Mutations in a minibinder against a Harmonia axyridis phospholipase A2-like protein

The target was phospholipase A2-like isoform X1 from the ladybird Harmonia axyridis, or possibly one domain of it. Its site comprised helices, an exposed strand and neighboring loops, faced by a 76-residue binder with two helices and two strands. All structures and outcomes here were computed, and none was measured in a laboratory.

Target sequence: MCSPMHYMYALNFLMACHNTSNDFFTITSPVGSFQRIQWIYPGTKWCGTGDIADNYNDLGKLWKTDSCCRTHDQCPFIINGGETKYNLSNTSFHTKLHCSCDDEFYYCLKDVGSVESDFIGYMYFNLIGTQCFKKDHPIKKCLIFEHSLFTSKCVLYHQDRTKPKVYQFFDVSYF

Starting binder: DDEEARREMLRVILDVLPFLRWYYEKHGRLPSKPVPLIFRFKDEGGRVFEKVLVFRVKSEEELDSMMREVEEMLRQ

The predicted pose of the binder on its target:
């Protein structure tokens, strides 16, 4: 039985105990300087913090999952981190998308049903726990919350249907 | 600096490991294939370096042990 020890040994332990892969390497390799850290799921070009695709037609070997990510990355209705748009201010670091883009992403990943698509769906919907925006009757309050290890989400809203629809943020569903 | 990059990687690892528990709860088993991640770094000259981490965990006990070890590393 291998045992984890230090961060570097823990990662080497993971790789050593589960046999080698061509992707194994030590996390202690120098970074020269800290600029920014991105992650991406290997075998995809569009799934992660940004994209590494050379152009729109550039998909990775995991093309089913990757095409879901590509479509999502191409959402035309966004509010970047720190930006004010549609009379909404996005105070988080994450870009927020129109709810239609997040809904499409959700079901696209569910339809693929692979370990890869489950991972991407978990990271985006459950771990990051972002919000989407759409025009709908004003939210008065959240009636029912659902809680996970990292997040709490409203799953049922009380909305004032006597008032006109306005852009506002909604929690995205758990995946 | 290298220490901050290392700490950020540890934080991402702590975010990924709970995915394996979620997967187990949903499917009744851990994934049959490893879960890889690519971390991308940019040096002072703009050159991109990639590091690949592969998460291959056989049991909930291993998962719990790895999470505790990574948490300890972050406290250092």
């Amino acid at each position: 039985m291998c045992s984890p020890m230090h961060y570097m040994y823990a990662l080497n332990f993971l790789m050593a105990c589960h046999n080698t892969s061509n992707d194994f390497f030590t996390i202690t390799s120098p970074v020269g300087s800290f600029q920014r850290i991105q992650w991406i799921y290997p075998g995809t070009k569009w799934c992660g913090t940004g994209d590494i695709a050379d152009n729109y037609n550039d998909l990775g070997k995991l093309w089913k999952t990757d095409s879901c990510c590509r479509t999502h990355d191409q959402c035309p209705f966004i509010i970047n981190g720190g930006e004010t748009k549609y009379n909404l201010s996005n105070t988080s670091f994450h870009t927020k998308l129109h709810c239609s883009c997040d809904d499409e992403f959700y079901y696209c990943l569910k339809d693929v049903g692979s370990v890869e698509s489950d991972f991407i769906g978990y990271m985006y919907f459950n771990l990051i726990g972002t919000q989407c925006f759409k025009k709908d009757h004003p939210i008065k309050k959240c009636l029912i919350f659902e809680h996970s290890l990292f997040t709490s989400k409203c799953v049922l809203y009380h909305q004032d249907r006597t008032k006109p629809k306005v852009y506002q943020f909604f929690d995205v569903s758990y995946f | 600096d290298d220490e901050e990059a290392r700490r950020e990687m540890l934080r991402v690892i702590l975010d990924v490991l709970p995915f394996l528990r979620w997967y187990y709860e949903k499917h009744g088993r851990l994934p049959s294939k490893p879960v890889p991640l690519i971390f991308r770094f940019k040096d002072e000259g703009g050159r991109v370096f990639e590091k690949v981490l592969v998460f291959r965990v056989k049991s909930e006990e291993e998962l719990d042990s790895m999470m505790r070890e990574v948490e300890e590393m972050l406290r250092q």

Each step mutated the best binder so far, called the template, and was compared with it.

1. Loop residue Glu44, which hydrogen-bonded to target Ser33, was changed to Gln. In the predictions, the mutation appeared neutral, and the template stayed. The pose shifted and Gln44 only grazed target Val31, Gly32 and Ser33, suggesting that the original bond mattered little.

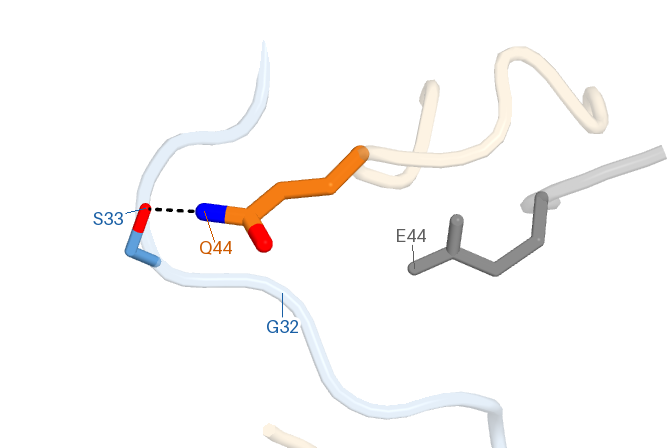
Glu44 to Gln near target Gly32 and Ser33, with the old binder overlaid on the new pose (old side chain gray, new orange, target blue). Here and below, any dashes link polar atoms that lie close in one sampled model; a bond that most other predictions lack is treated as absent in the text.

2. Phe41 to Tyr altered a first-strand residue lying against target Ile37. The binder was expected to hold the target much as before, and the template was retained. In a shifted pose Tyr41 met target Phe34 instead, perhaps an even trade of hydrophobic partners.

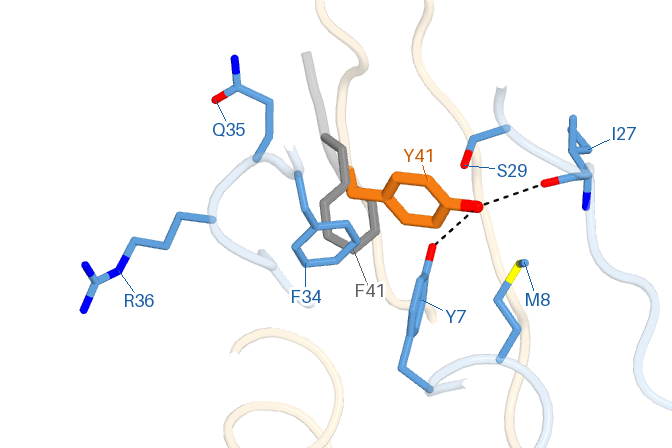
Phe41 to Tyr, with target residues including Phe34, Gln35 and Arg36.

3. Trp22 to Arg replaced a first-helix ring resting on target Asp118, Tyr122 and Phe175. The result was likely a poorer binder and was discarded. No reliable pose emerged. A flexible, charged chain probably could not replace the broad indole against this aromatic patch, even with an aspartate nearby.

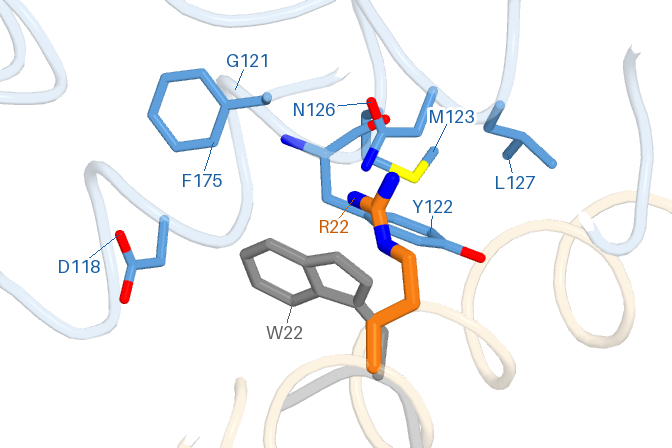
Trp22 to Arg, overlaid on the earlier pose, with target residues including Asp118, Tyr122 and Phe175.

4. Phe19 to Val shortened a residue one helical turn away, which touched target Asp118, Phe119 and Tyr122. Predicted affinity fell, and Phe19 was kept. Again the binder could not be placed with confidence. Valine, although hydrophobic, was presumably too short to fill the space.

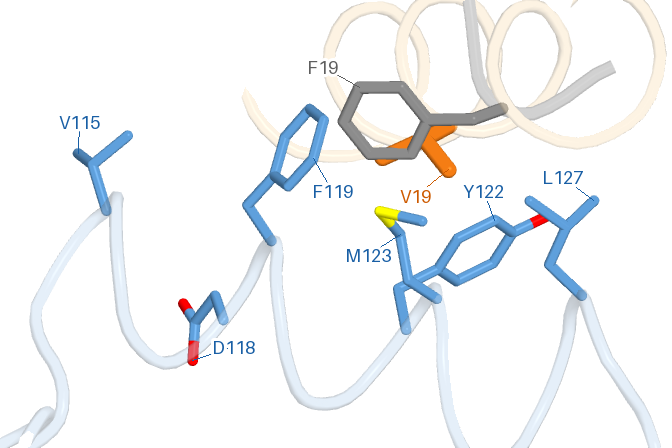
Phe19 to Val, with target residues including Asp118, Phe119 and Tyr122.

5. Asp15 to Ile changed a first-helix acid that lay against target Leu127. Modelled binding appeared unaffected, so the template stood. The pose moved, Ile15 reached target Phe34, Met123 and Leu127, and binder Glu44 left target Ser33. Added hydrophobic contact brought no net benefit.

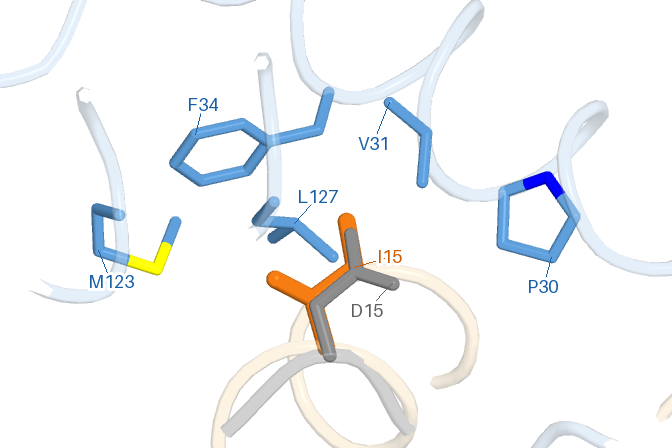
Asp15 to Ile, with the old binder overlaid on the new pose, near target Phe34, Met123 and Leu127.

6. Glu62 to Gln neutralized a second-helix residue with no consistent target contact. The variant was predicted to bind about as avidly and was not adopted. The pose shifted, but Gln62 also found no steady partner, so this charge seemed unimportant.

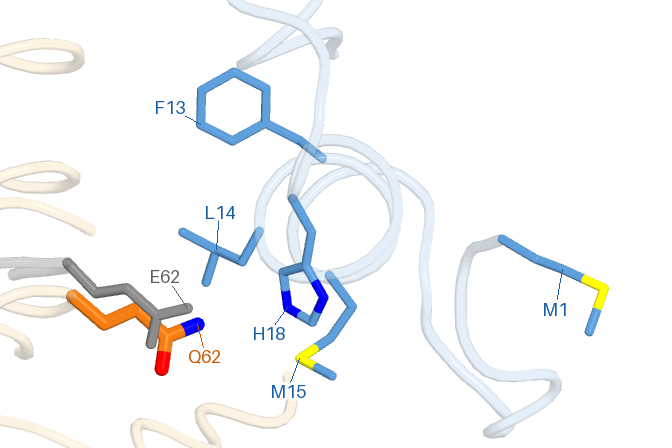
Glu62 to Gln, with target residues including Phe13, Leu14 and His18.

7. Ile38 to Leu reshaped a first-strand residue that paired its backbone with target Ile40 and rested on target Pro42. This was likely a better binder and became the template. Leu38 kept the pairing and packed against Ile40 in a shifted pose, while binder Pro18 left target Phe150 and binder Glu44 left target Ser33. Branching farther from the backbone may have improved the fit between strands.

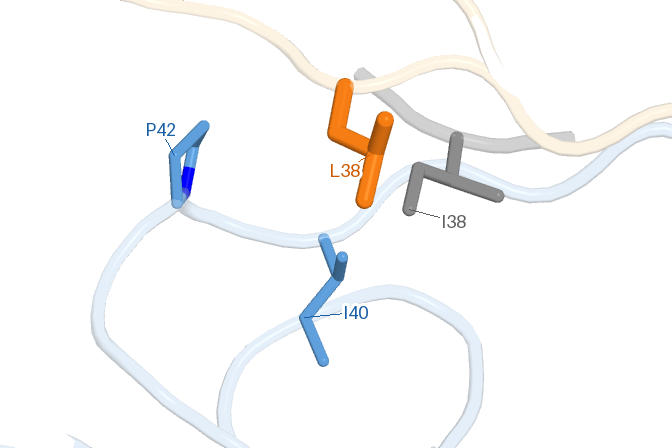
Ile38 to Leu beside target Ile40 and Pro42.

8. Asp15 to Gly removed the side chain that touched target Leu127. Predicted affinity rose sharply, and the variant became the template. Gly15 only brushed target Tyr122, Met123, Leu127 and Phe150, but the pose shifted, bringing binder Asp2, Glu4 and Met9 onto target Gln35, Phe93 and Ile37, respectively. Since Ile had also removed the charge without benefit, small size probably let the helix settle, despite glycine's usual cost to helix stability.

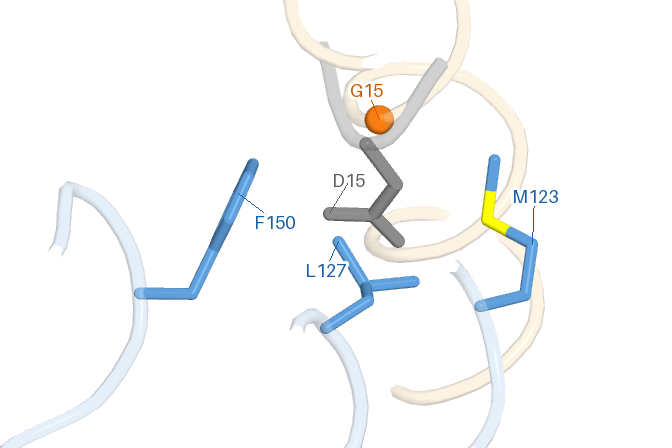
Asp15 to Gly near target Met123, Leu127 and Phe150.

9. Ser65 to Arg lengthened a second-helix residue that lacked a steady partner. The mutation appeared neutral in the predictions and was set aside. Arg65 remained unengaged. Binder Ile13 gained contact with target Leu14, and binder Lys51 formed a salt bridge with target Asp23, without evident benefit.

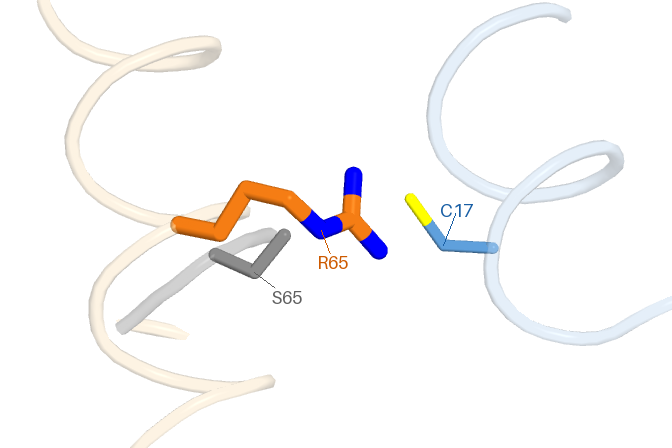
Ser65 to Arg, shown with target Cys17.

10. Leu38 to Ile was combined with Arg40 to Trp. Leu38 had touched target Ile40 and Pro42, while Arg40 had hydrogen-bonded to target Gln38 through both backbone and side chain. The binder was expected to bind far less avidly, and both mutations were dropped. Backbone pairing survived, but Trp40 lay on target Ile40 and Ile52 without the side-chain bond, and binder Glu8 met target His94. Losing that bond and reversing step 7 may both have contributed.

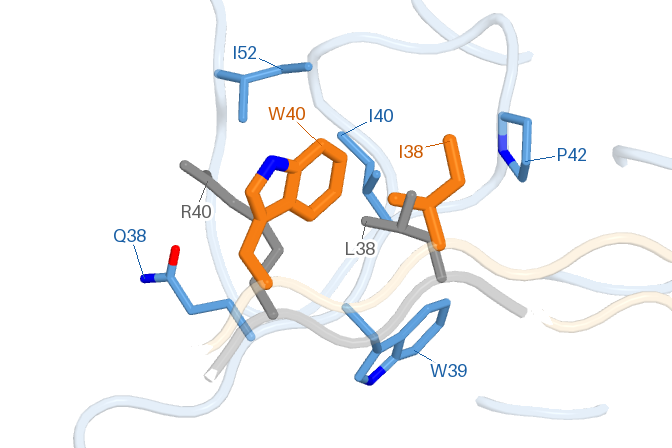
Leu38 to Ile and Arg40 to Trp, with target residues including Gln38, Ile40, Pro42 and Ile52.

11. Val35 to Ile enlarged a first-strand residue resting on target Phe119. This gave a likely better binder, which became the template. Ile35 kept the same partner, while binder Lys51 lost contact with target Ile27. The extra carbon plausibly filled space beside the ring while preserving the branched shape that suits strands.

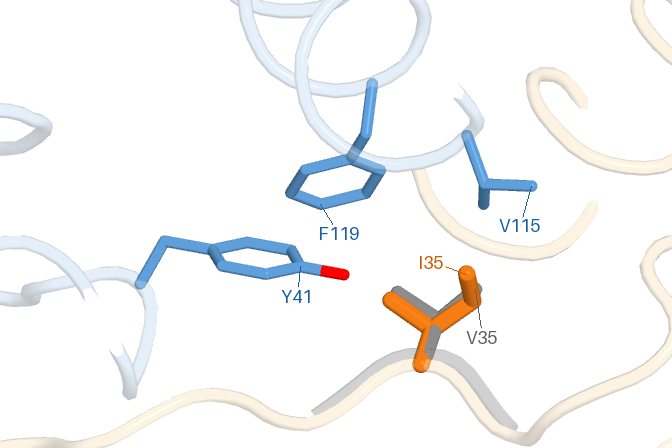
Val35 to Ile near target Tyr41, Val115 and Phe119.

12. Arg11 to Ala trimmed a first-helix residue lying on target Leu127. Computed affinity was essentially unchanged, and Arg11 stayed. Ala11 scarcely reached Leu127. Binder Leu14, Glu44 and Met66 gained contacts with target Ala10, Gln35 and Phe13, and binder Met73 left target Pro4. The arginine seemed dispensable, or its loss was offset.

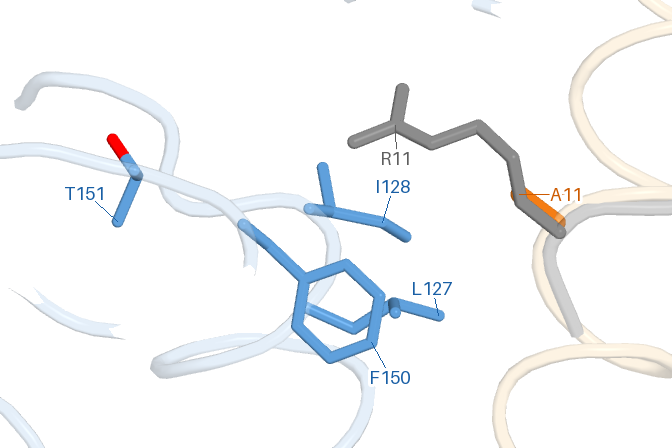
Arg11 to Ala near target Leu127, Ile128 and Phe150.

13. Tyr23 to Met and Phe39 to Val together removed rings that touched target Val115 and Trp39, respectively. In the predictions, the pair appeared to compromise binding and was rejected. Met23 moved onto target Asp118, and Val39 only grazed target Gln38. Binder His27 lost its hydrogen bond to Asp118, and binder Arg40 left target Ile52. Reduced aromatic packing was a plausible cause, though neither mutation was tested alone.

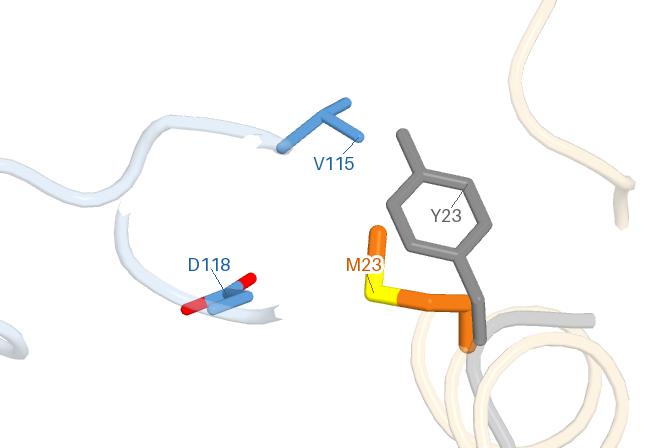
Tyr23 to Met beside target Val115 and Asp118.

14. Ser65 to Arg was paired with Glu71 to Ala in the second helix, where Ser65 had no steady partner and Glu71 grazed target Leu149. The binder was predicted to bind more avidly, and both mutations entered the template. Neither new residue made steady contact, and binder Met73 left target Pro4, so the contacts did not explain the gain. Arg65 alone had been neutral on an earlier template, which hinted at a role for Ala71 without establishing one.

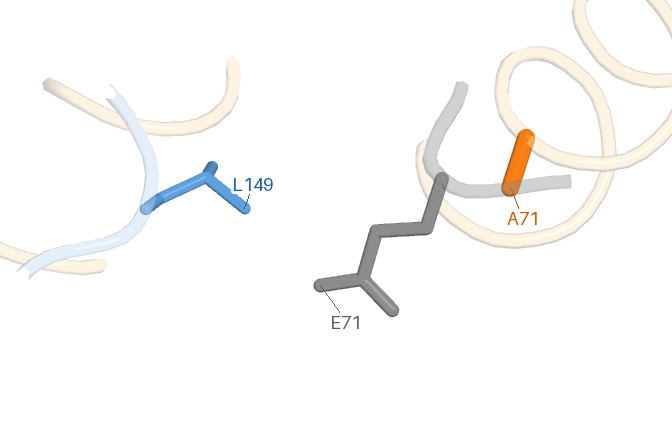
Glu71 to Ala near target Leu149.

15. Ala5 to Ile added bulk where the first helix lightly touched target Ile37 and Phe93. This was likely a poorer binder, and Ala5 was kept. Ile5 only brushed Ile37, while binder Asp2 and Lys42 lost their contacts with target Gln35 and Arg36. The branched side chain may have disturbed the seating of the helix tip.

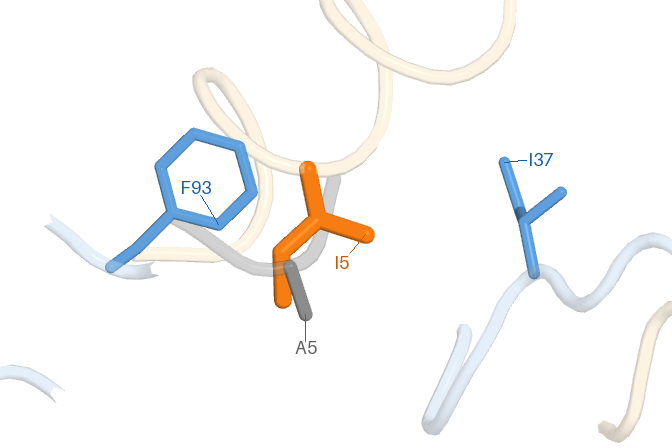
Ala5 to Ile near target Ile37 and Phe93.

16. His27 to Lys replaced a first-helix residue hydrogen-bonded to target Asp118. Modelled affinity held level, as did the template. Lys27 formed a salt bridge with Asp118, and binder Lys26 no longer sat near the like-charged target Lys110. Either polar partner seemed adequate for the aspartate.

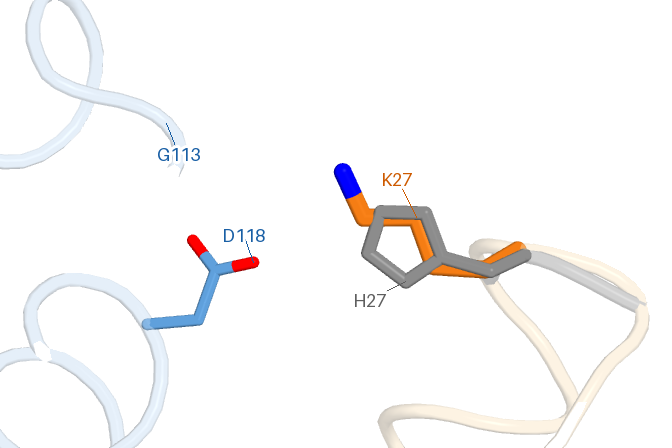
His27 to Lys near target Gly113 and Asp118.

17. Lys26 to Arg altered a first-helix residue that formed a salt bridge with target Asp118 close to target Lys110. Predicted binding appeared unaffected, and the template was retained. Arg26 lost the bridge and remained near Lys110, suggesting that this bridge contributed little.

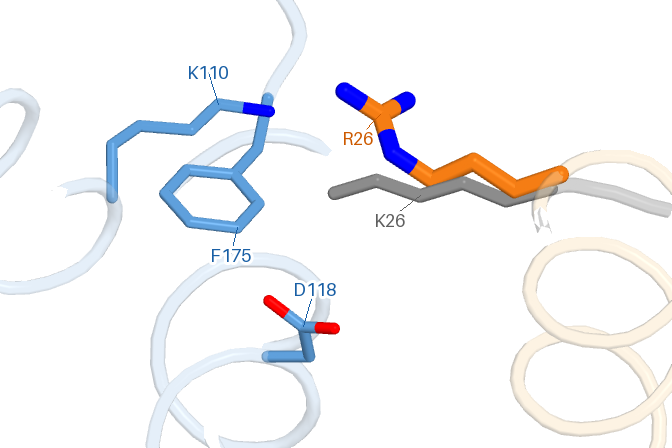
Lys26 to Arg near target Lys110, Asp118 and Phe175.

18. Phe39 to Tyr added a hydroxyl to the first-strand ring lying on target Trp39. The variant was expected to bind less avidly and was discarded. Tyr39 still touched Trp39, but binder Pro18 left target Leu149. The hydroxyl may have been poorly accommodated in a position suited to a nonpolar ring, which would also fit the Val variant of step 13.

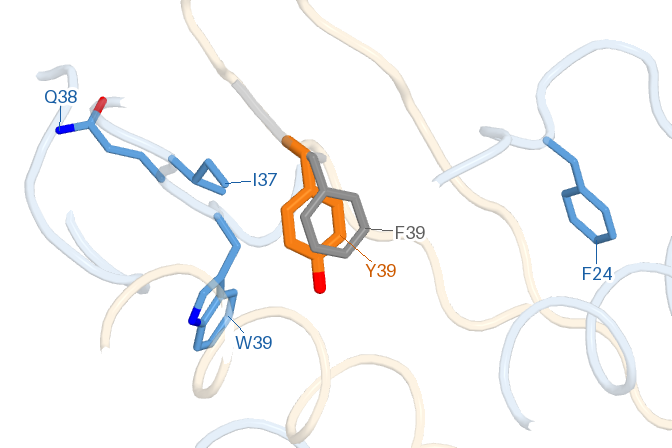
Phe39 to Tyr, with target Phe24, Ile37, Gln38 and Trp39.

The best design was the template from step 14, carrying Asp15 to Gly, Val35 to Ile, Ile38 to Leu, Ser65 to Arg and Glu71 to Ala. It was predicted to bind far better than the starting binder, with a confidently modelled interface.

Final binder: DDEEARREMLRVILGVLPFLRWYYEKHGRLPSKPIPLLFRFKDEGGRVFEKVLVFRVKSEEELDRMMREVAEMLRQ

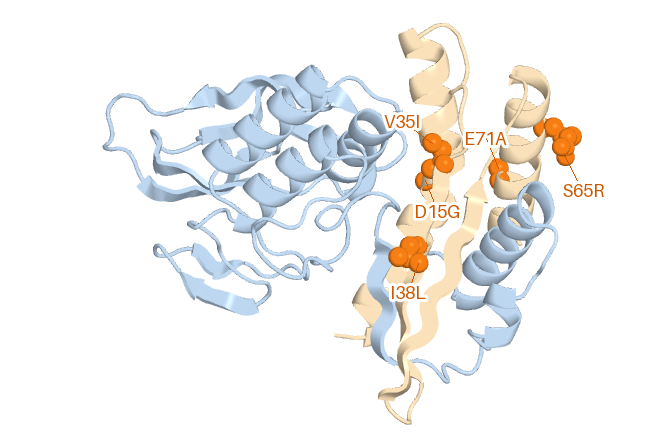
The final complex, with the target pale blue, the binder pale orange and side chains that differ from the start as orange spheres.

Overall, the predictions favored a binder that covered the target's helical patch and paired with its exposed strand. On the helix side, they favored large aromatics at binder positions 19 and 22, against target Asp118, Phe119, Tyr122 and Phe175. Gly was preferred at position 15, near target Leu127, and Ala over Ile at position 5. At position 27, either His or Lys served target Asp118.

Along the binder strand, the predictions favored Ile35 against target Phe119, Phe39 against target Trp39, and Leu38 and Arg40 pairing their backbones with target Ile40 and Gln38. Support for the Arg40 and Tyr23 side chains, and for Arg65 and Ala71, came only from paired mutations. The changes to avoid were a smaller residue at 19, a charged one at 22, bulk at 5 or 15, and a hydroxyl at 39. Single changes to peripheral polar residues made little predicted difference.